A minibinder for a bacterial Rrf2 family transcriptional regulator

The starting design is a helical minibinder of 91 residues, modelled with its first, second and fourth helices against a bacterial Rrf2 family transcriptional regulator. Every structure and outcome here comes from computation, with no assay behind it.

Target sequence: MFTKSCDYGILATFYIANNSNEKKYVGLKEIADATSIPPHFLSKVLSILVKNKILSSTKGLNGGFKLKRNATKINMLDIIKAIDGTDIFDNCLLGLKECSDENPCLIHDHYKIIKEDFINLLSKETLQVLIEHLKNRENKN

Starting binder: GPLISEKEAEKKIERAILMFAAVLNNAIQKGDKKRQKFVAKVVREVVAEILRQAGIHGEEITVKSVKEMIELARTKSQKDLTLDFLLFLLQ

The two are predicted to dock like this:
């Protein structure tokens, strides 16, 4: 399960991808209004995404956020790692601090197989695919 | 007393369900029945151990109940955009 920050980051990145372009940045207030994310929390998440080169930002009256890279070059794993780090992938699912490849717990080897499959799936799917999925889902509603 | 709280156990189970649902869905799309059974087995082991750490005993974790938990997570995805995206992408 990803954090609430990660959910907000994915939502904000999706909105920015759909509402920005080479010359247009999307402002914090517009994003907050569209996503219903508390502005203070949204500002923190957007700052993290800029630091991790997923978003670009600029200041001023026409400032805001846009994608740093093409949506075909951003995958789900990039966003998750930027916001939540790698703890959900590196740590023992049961929370055992000594659990590792060198000192595995009861389920470590089984869980590792599933975790590696999950990481691989996340690394193959792009933000562009997500954008298309949400647009199709909105049209069906 | 229990090693973890009930709330902490719920959070750990939710993390496991998200990951397992995505991997299970991919195995289904590929027709890999062996991988499907493996994923179901591991999720039962993980949930049972988390419940034990929370002091919740006597709950039977079956293939049916795991499948229901995964299906609930898929249904919830229309209310949780992150889960919906992950499940869609991993089809």
């Amino acid at each position: 399960m990803f954090t609430k920050s990660c959910d907000y980051g994915i939502l904000a990145t999706f909105y920015i991808a759909n509402n920005s372009n080479e010359k247009k940045y999307v402002g914090l207030k517009e994003i907050a209004d569209a996503t219903s994310i508390p502005p203070h929390f949204l500002s923190k998440v957007l700052s993290i995404l800029v630091k991790n080169k997923i978003l670009s930002s600029t200041k001023g009256l026409n400032g805001g956020f846009k994608l740093k890279r093409n949506a075909t070059k951003i995958n789900m794993l990039d966003i998750i790692k930027a916001i939540d780090g790698t703890d959900i992938f590196d740590n023992c699912l049961l929370g055992l601090k000594e659990c590792s490849d060198e000192n595995p717990c009861l389920i470590h080897d089984h869980y590792k197989i599933i975790k590696e499959d999950f990481i691989n799936l996340l690394s193959k799917e792009t933000l562009q695919v997500l954008i298309e999925h949400l647009k199709n889902r909105e049209n069906k509603n | 007393g229990p090693l973890i709280s009930e709330k902490e156990a719920e959070k750990k189970i939710e993390r496991a369900i998200l990951m397992f649902a995505a991997v299970l869905n991919n195995a289904i799309q590929k027709g890999d029945k062996k991988r499907q059974k493996f994923v179901a087995k591991v999720v039962r082991e993980v949930v049972a151990e988390i419940l034990r750490q929370a002091g919740i005993h006597g709950e039977e974790i079956t293939v049916k109940s795991v499948k229901e938990m995964i299906e609930l997570a898929r249904t919830k995805s229309q209310k949780d955009l992150t889960l919906d995206f992950l499940l869609f992408l991993l089809q």

The binder's first two helices cover the target's Ile107, His110, Tyr111, Ile114 and Phe118, while its fourth lies against Phe2, Ile10, Leu130 and His133. Salt bridges join binder Arg35 to target Asp117 and binder Asp84 to target Arg137. Each step mutates the parent sequence, meaning the best design so far.

Is the K34E variant predicted to outperform the starting design? No, the two are on par. Binder position 34, in helix 2, has no lasting contact with the target as lysine or glutamate, which probably explains why reversing its charge matters little.

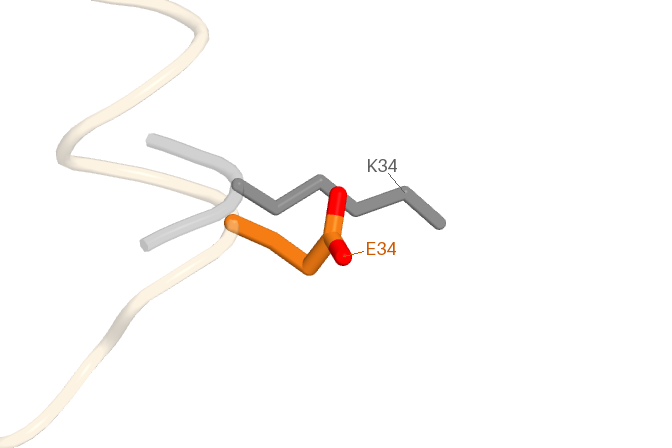
K34E, with no target residue near enough to draw; close-ups show old side chains in gray, new ones in orange and target residues in blue. In every panel, a dashed line is a polar contact in that particular model; the text counts only contacts that most of the models share.

What is the expected outcome of F38Y? Binding is likely impaired. Phe38 in helix 2 rests on the target's His110, Ile113 and Ile114, but the tyrosine variant cannot be placed reliably. The added hydroxyl may be hard to accommodate against this largely nonpolar patch.

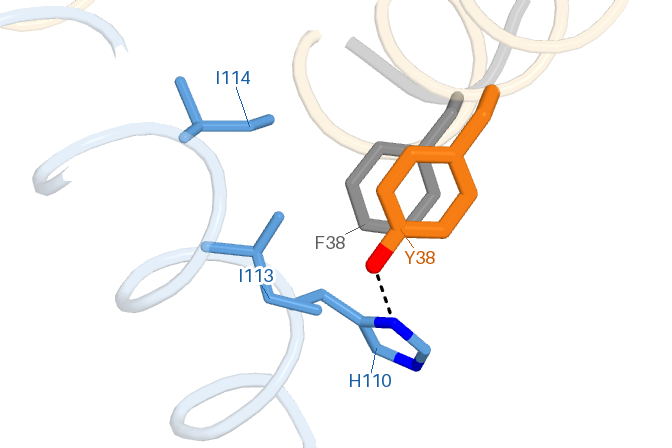
F38Y with the target's His110, Ile113 and Ile114.

Do R35E and V39P together improve predicted binding? No, they make it far worse. In helix 2, Arg35 pairs with target Asp117 and Val39 touches target Ile114; the variant has no trustworthy pose. Glutamate could repel Asp117 and proline could disrupt the helix, so either may be responsible.

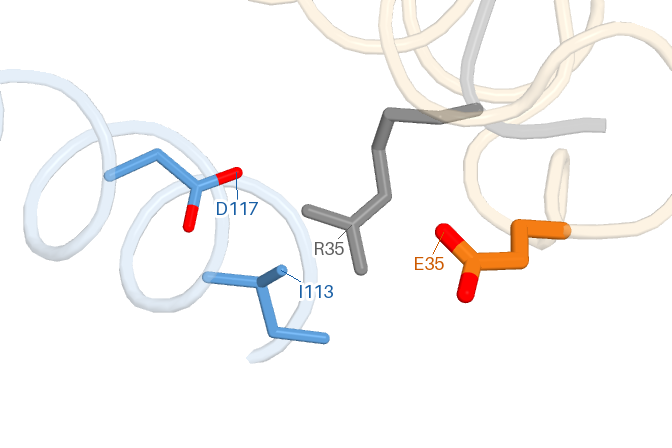
R35E by target Ile113 and Asp117, with the variant laid onto the earlier design's pose.

How do F20N, D80L and L86N alter the modelled interaction? Its strength is about unchanged, although the binder shifts. In helix 1, Phe20 lies on target Tyr111 and Ile114, whereas asparagine only grazes Ile114. In helix 4, Asn86 gives up leucine's contacts with target Phe2 and Leu122, and Leu80 removes a negative charge near target Asp7. Relief of that repulsion may offset the lost packing.

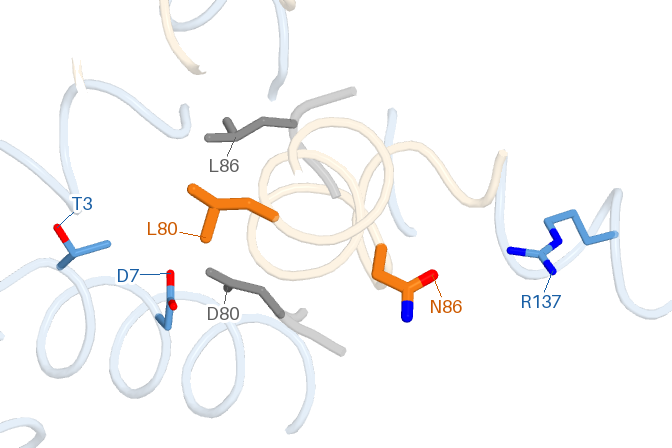
L86N and D80L by target Thr3, Asp7 and Arg137, with the old binder laid onto the new pose.

Does a variant with F38S, S77N and L89P retain less predicted affinity? No, it retains about the same. Ser38 loses the ring's contacts, Asn77 in a loop brushes target Met1, and Pro89 in helix 4 leaves target Met76, Glu125 and Val129. New contacts from binder Ile50 and Gln53 to target Leu93 and Leu94 may compensate. Phe38 thus seems dispensable here, despite the poor showing of tyrosine.

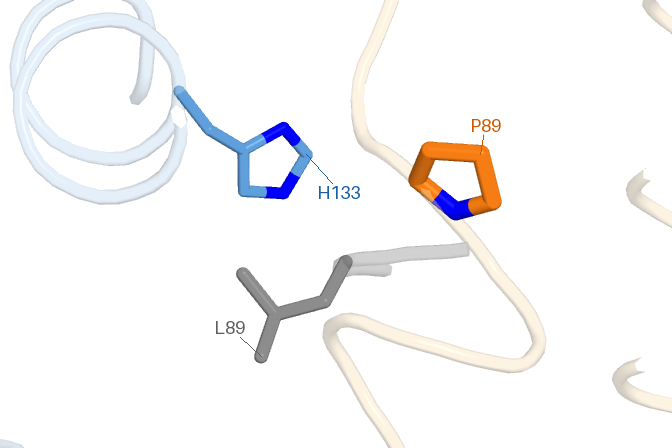
L89P by target His133, with the old binder laid onto the new pose.

Is L89A alone predicted to outperform the parent sequence? No, it performs comparably. Alanine keeps the contact with target Glu125 but loses Met76 and Val129, suggesting that leucine's bulk contributes little in this pose.

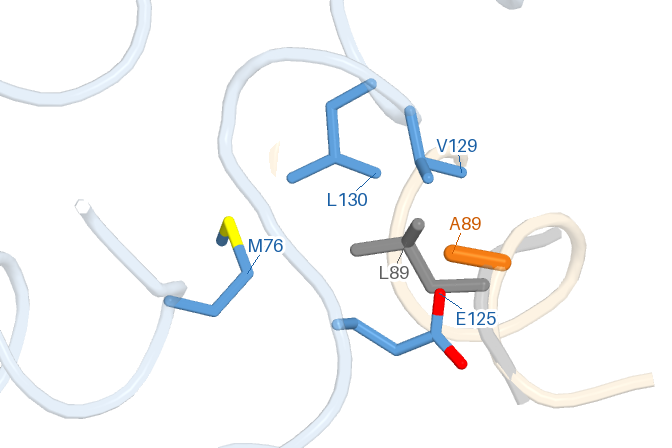
L89A with the target's Met76, Glu125, Val129 and Leu130.

What is the expected outcome of A40I? Binding is likely improved, and the mutation enters the parent sequence. Neither residue at this helix 2 position makes steady contact with the target, so the contacts do not explain the gain. Better packing within the binder is one possibility.

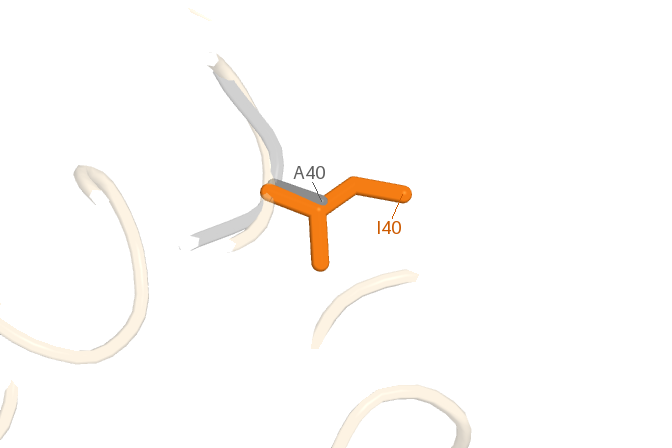
A40I, with no target residue near enough to draw.

Do V23G and L86Y improve predicted binding? No, they weaken it. Val23 in helix 1 sits against target Ile114, Asp117 and Phe118, and glycine loses them all. Position 86 trades target Phe2 for Met1. Stripping a central side chain and making its helix more flexible is a plausible cause, though the tyrosine may share the blame.

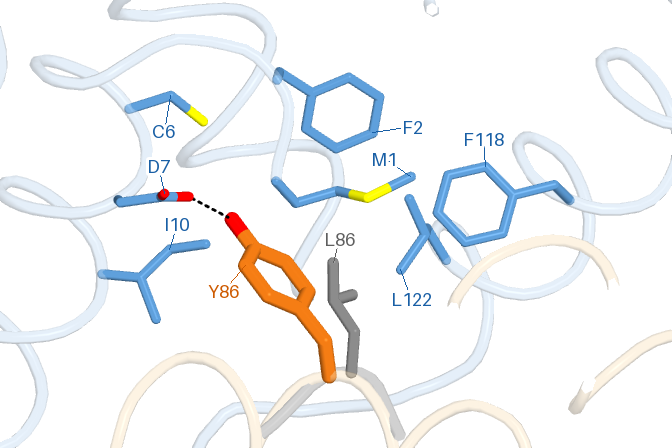
L86Y with target residues including Met1, Phe2, Ile10 and Leu122.

How do T62V, K79R and L89M alter the modelled interaction? They enhance it, and all three join the parent sequence. Position 62 in helix 3 stays clear of the target. In helix 4, Arg79 forms a salt bridge with target Glu125 that lysine did not, and position 89 moves from Glu125 to target Cys6, Ile10 and Cys92, a nonpolar surface suited to a flexible methionine.

The binder also shifts. Its Arg15 pairs with target Asp7, its Asp80 moves away from that like charge, and its Ala16 and Met19 reach target Leu94. No single mutation can be credited.

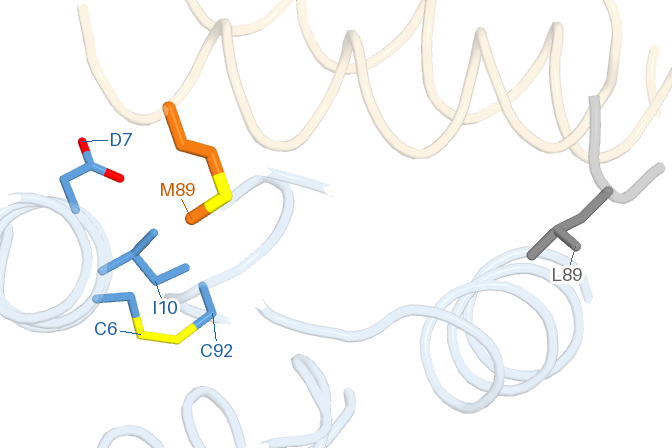
L89M by target Cys6, Asp7, Ile10 and Cys92, with the old binder laid onto the new pose.

Does the variant with V39T and V42T retain less predicted affinity? No, it holds about level. Both helix 2 positions still touch target Ile114, and position 42 keeps His110 too. Threonine is branched like valine and close in size, so it probably fills the same space.

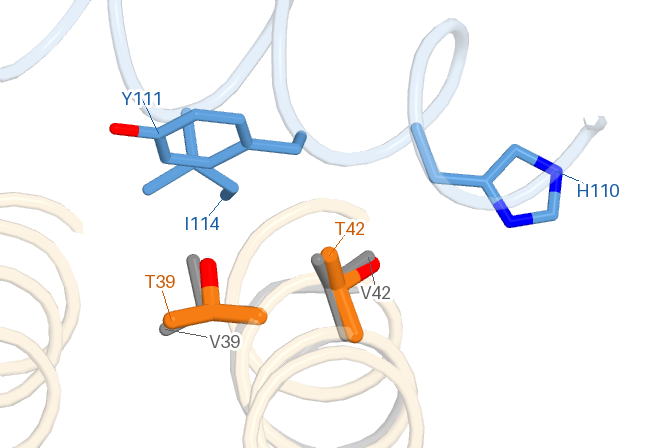
V42T and V39T with the target's His110, Tyr111 and Ile114.

Is V42T combined with Q78F predicted to outperform the parent sequence? No, it falls far short. Thr42 keeps valine's contacts. In helix 4, Gln78 only skims target Leu121, while phenylalanine presses on Leu121 and Glu125. Elsewhere, the bridge from binder Arg15 to target Asp7 disappears, and binder Thr82 leaves target Phe118. The bulky ring may gain local contact at the expense of the wider fit.

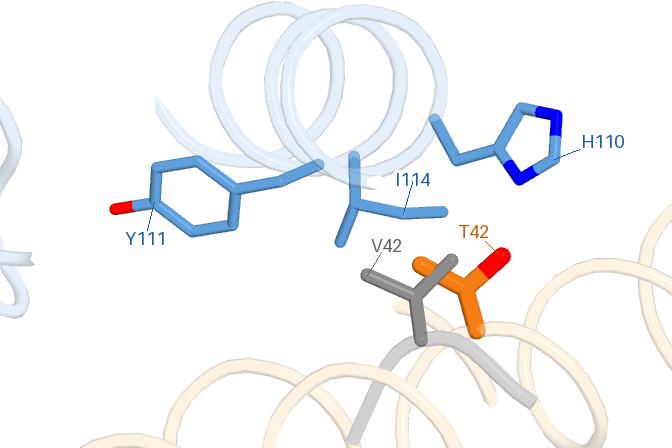
V42T with the target's His110, Tyr111 and Ile114.

What is the expected outcome of E45L with L87F? Binding is likely impaired. In helix 2, Leu45 still touches target Ile107 but cannot make glutamate's hydrogen bond to His110. In helix 4, Leu87 nestles among target Leu130, His133, Leu134 and Arg137, of which phenylalanine keeps only Leu134. Either loss could account for the decline.

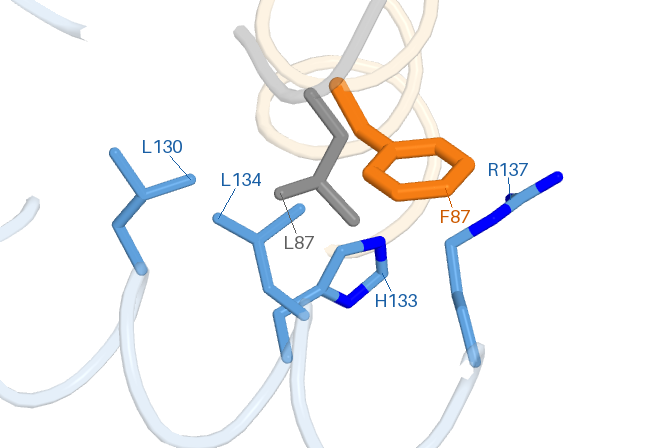
L87F with the target's Leu130, His133, Leu134 and Arg137.

Do D84L, F85Y and L86Y improve predicted binding? No, these helix 4 mutations make it worse. Leu84 forfeits aspartate's hydrogen bond to target His133 and salt bridge to Arg137. Tyr85 keeps target Phe118 but loses Leu93, and Tyr86 exchanges target Leu130 for Ile10. The lost polar links and the hydroxyls brought to a hydrophobic surface are both plausible costs.

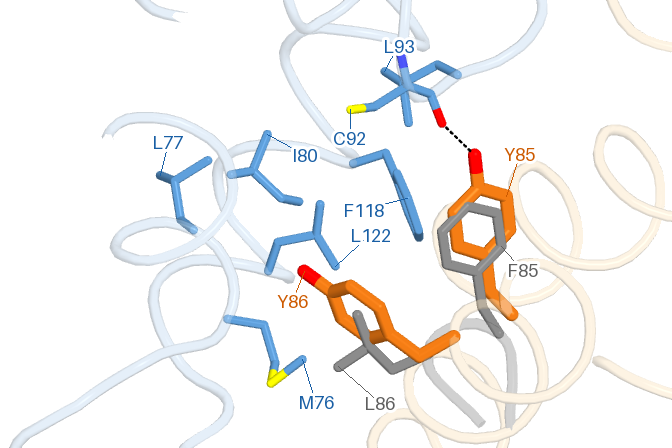
L86Y and F85Y with target residues including Met76, Leu93, Phe118 and Leu122.

How do E8K and D80S alter the modelled interaction? They diminish it. Position 8 in helix 1 has no steady target contact either way. Asp80 rests on target His133, whereas serine hydrogen bonds to target Asp7 in a shifted pose. Binder Ala16 and Met19 lose target Leu94, and binder Glu45 loses Ile107, so the new bond may come with a poorer overall seating.

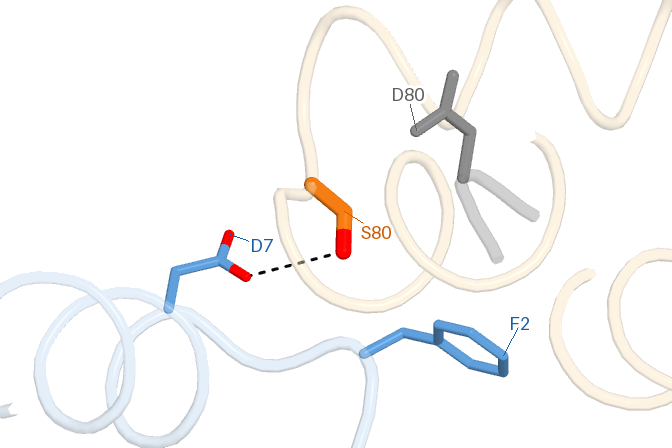
D80S by target Phe2 and Asp7, with the old binder laid onto the new pose.

Does the variant with V42T and Q78T retain less predicted affinity? No, it holds more, and both mutations enter the parent sequence. Thr42 keeps target His110 and Ile114, and Thr78 settles against Leu121, which glutamine only skims. Binder Glu49 also reaches target Cys99, and binder Arg15 hydrogen bonds to the backbone of target Leu93. This variant differs from the one with V42T and Q78F only at position 78, so threonine is clearly preferred to phenylalanine there, probably for its compact size.

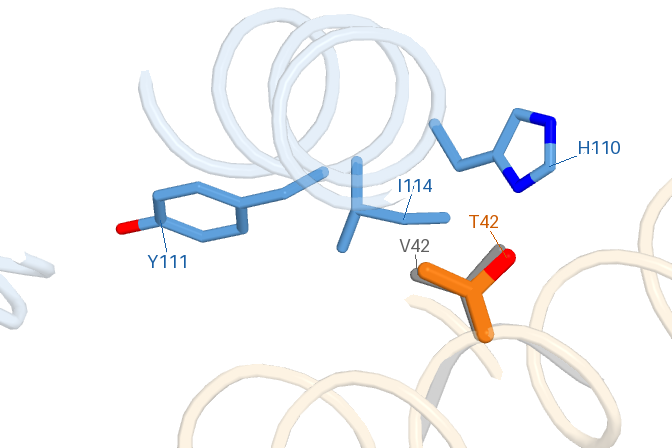
V42T with the target's His110, Tyr111 and Ile114.

Is a variant with V63I, I70T and F88H predicted to outperform the parent sequence? No, it is on par. Positions 63 and 70 in helix 3 and 88 in helix 4 make no steady target contact before or after, which fits their small effect, although the new links to target Leu93 and Cys99 lapse.

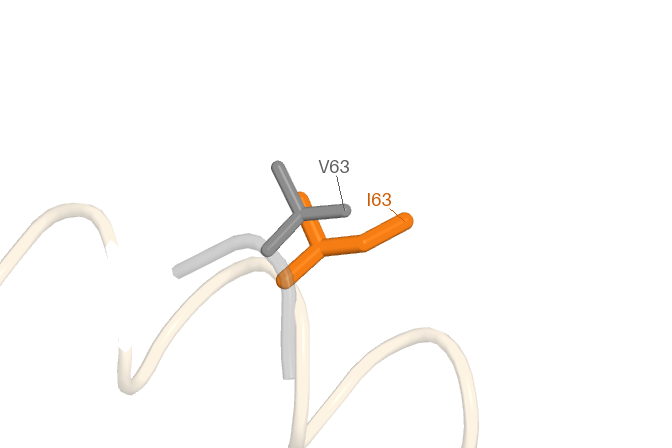
V63I, with no target residue near enough to draw.

The best design overall carries A40I, V42T, T62V, Q78T, K79R and L89M. It is predicted to bind far better than the starting design, with a confidently modelled interface.

Final binder: GPLISEKEAEKKIERAILMFAAVLNNAIQKGDKKRQKFVIKTVREVVAEILRQAGIHGEEIVVKSVKEMIELARTKSTRDLTLDFLLFMLQ

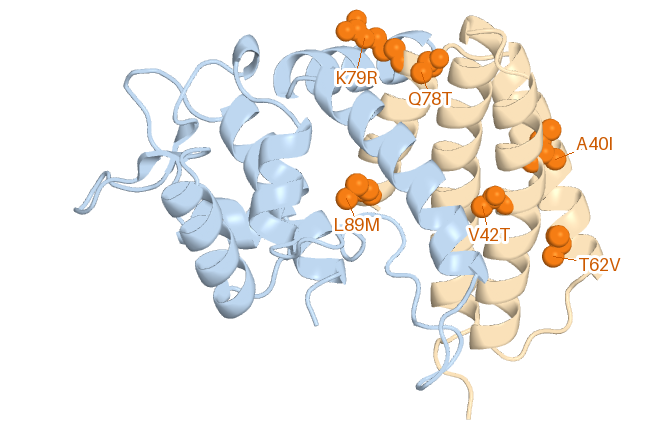
The final complex, with the target pale blue, the binder pale orange and side chains that differ from the start as orange spheres.

What does this target want from a binder? The predictions favor nonpolar cover for its Tyr111, Ile114 and Phe118, supplied by binder Met19, Phe20 and Val23, with valine or threonine at 39 and 42. Along helix 4, they favor a compact threonine at 78 against target Leu121, phenylalanine at 85 against Leu93 and Phe118, leucines at 86 and 87 around Leu130, and methionine at 89 by Cys6, Ile10 and Cys92. Isoleucine at 40 helps without touching the target.

Around this core, the favored design matches charges: binder Arg15, Arg35 and Arg79 meet target Asp7, Asp117 and Glu125, and binder Asp84 meets Arg137, while binder Glu45 hydrogen bonds to His110.

The predictions argue against tyrosine at 38 and phenylalanine at 78. More tentatively, since these mutations come in groups, they also disfavor larger or more polar rings at 85 to 87, glycine at 23, proline at 39, serine at 80, and removing the charged partners at 35, 45 and 84.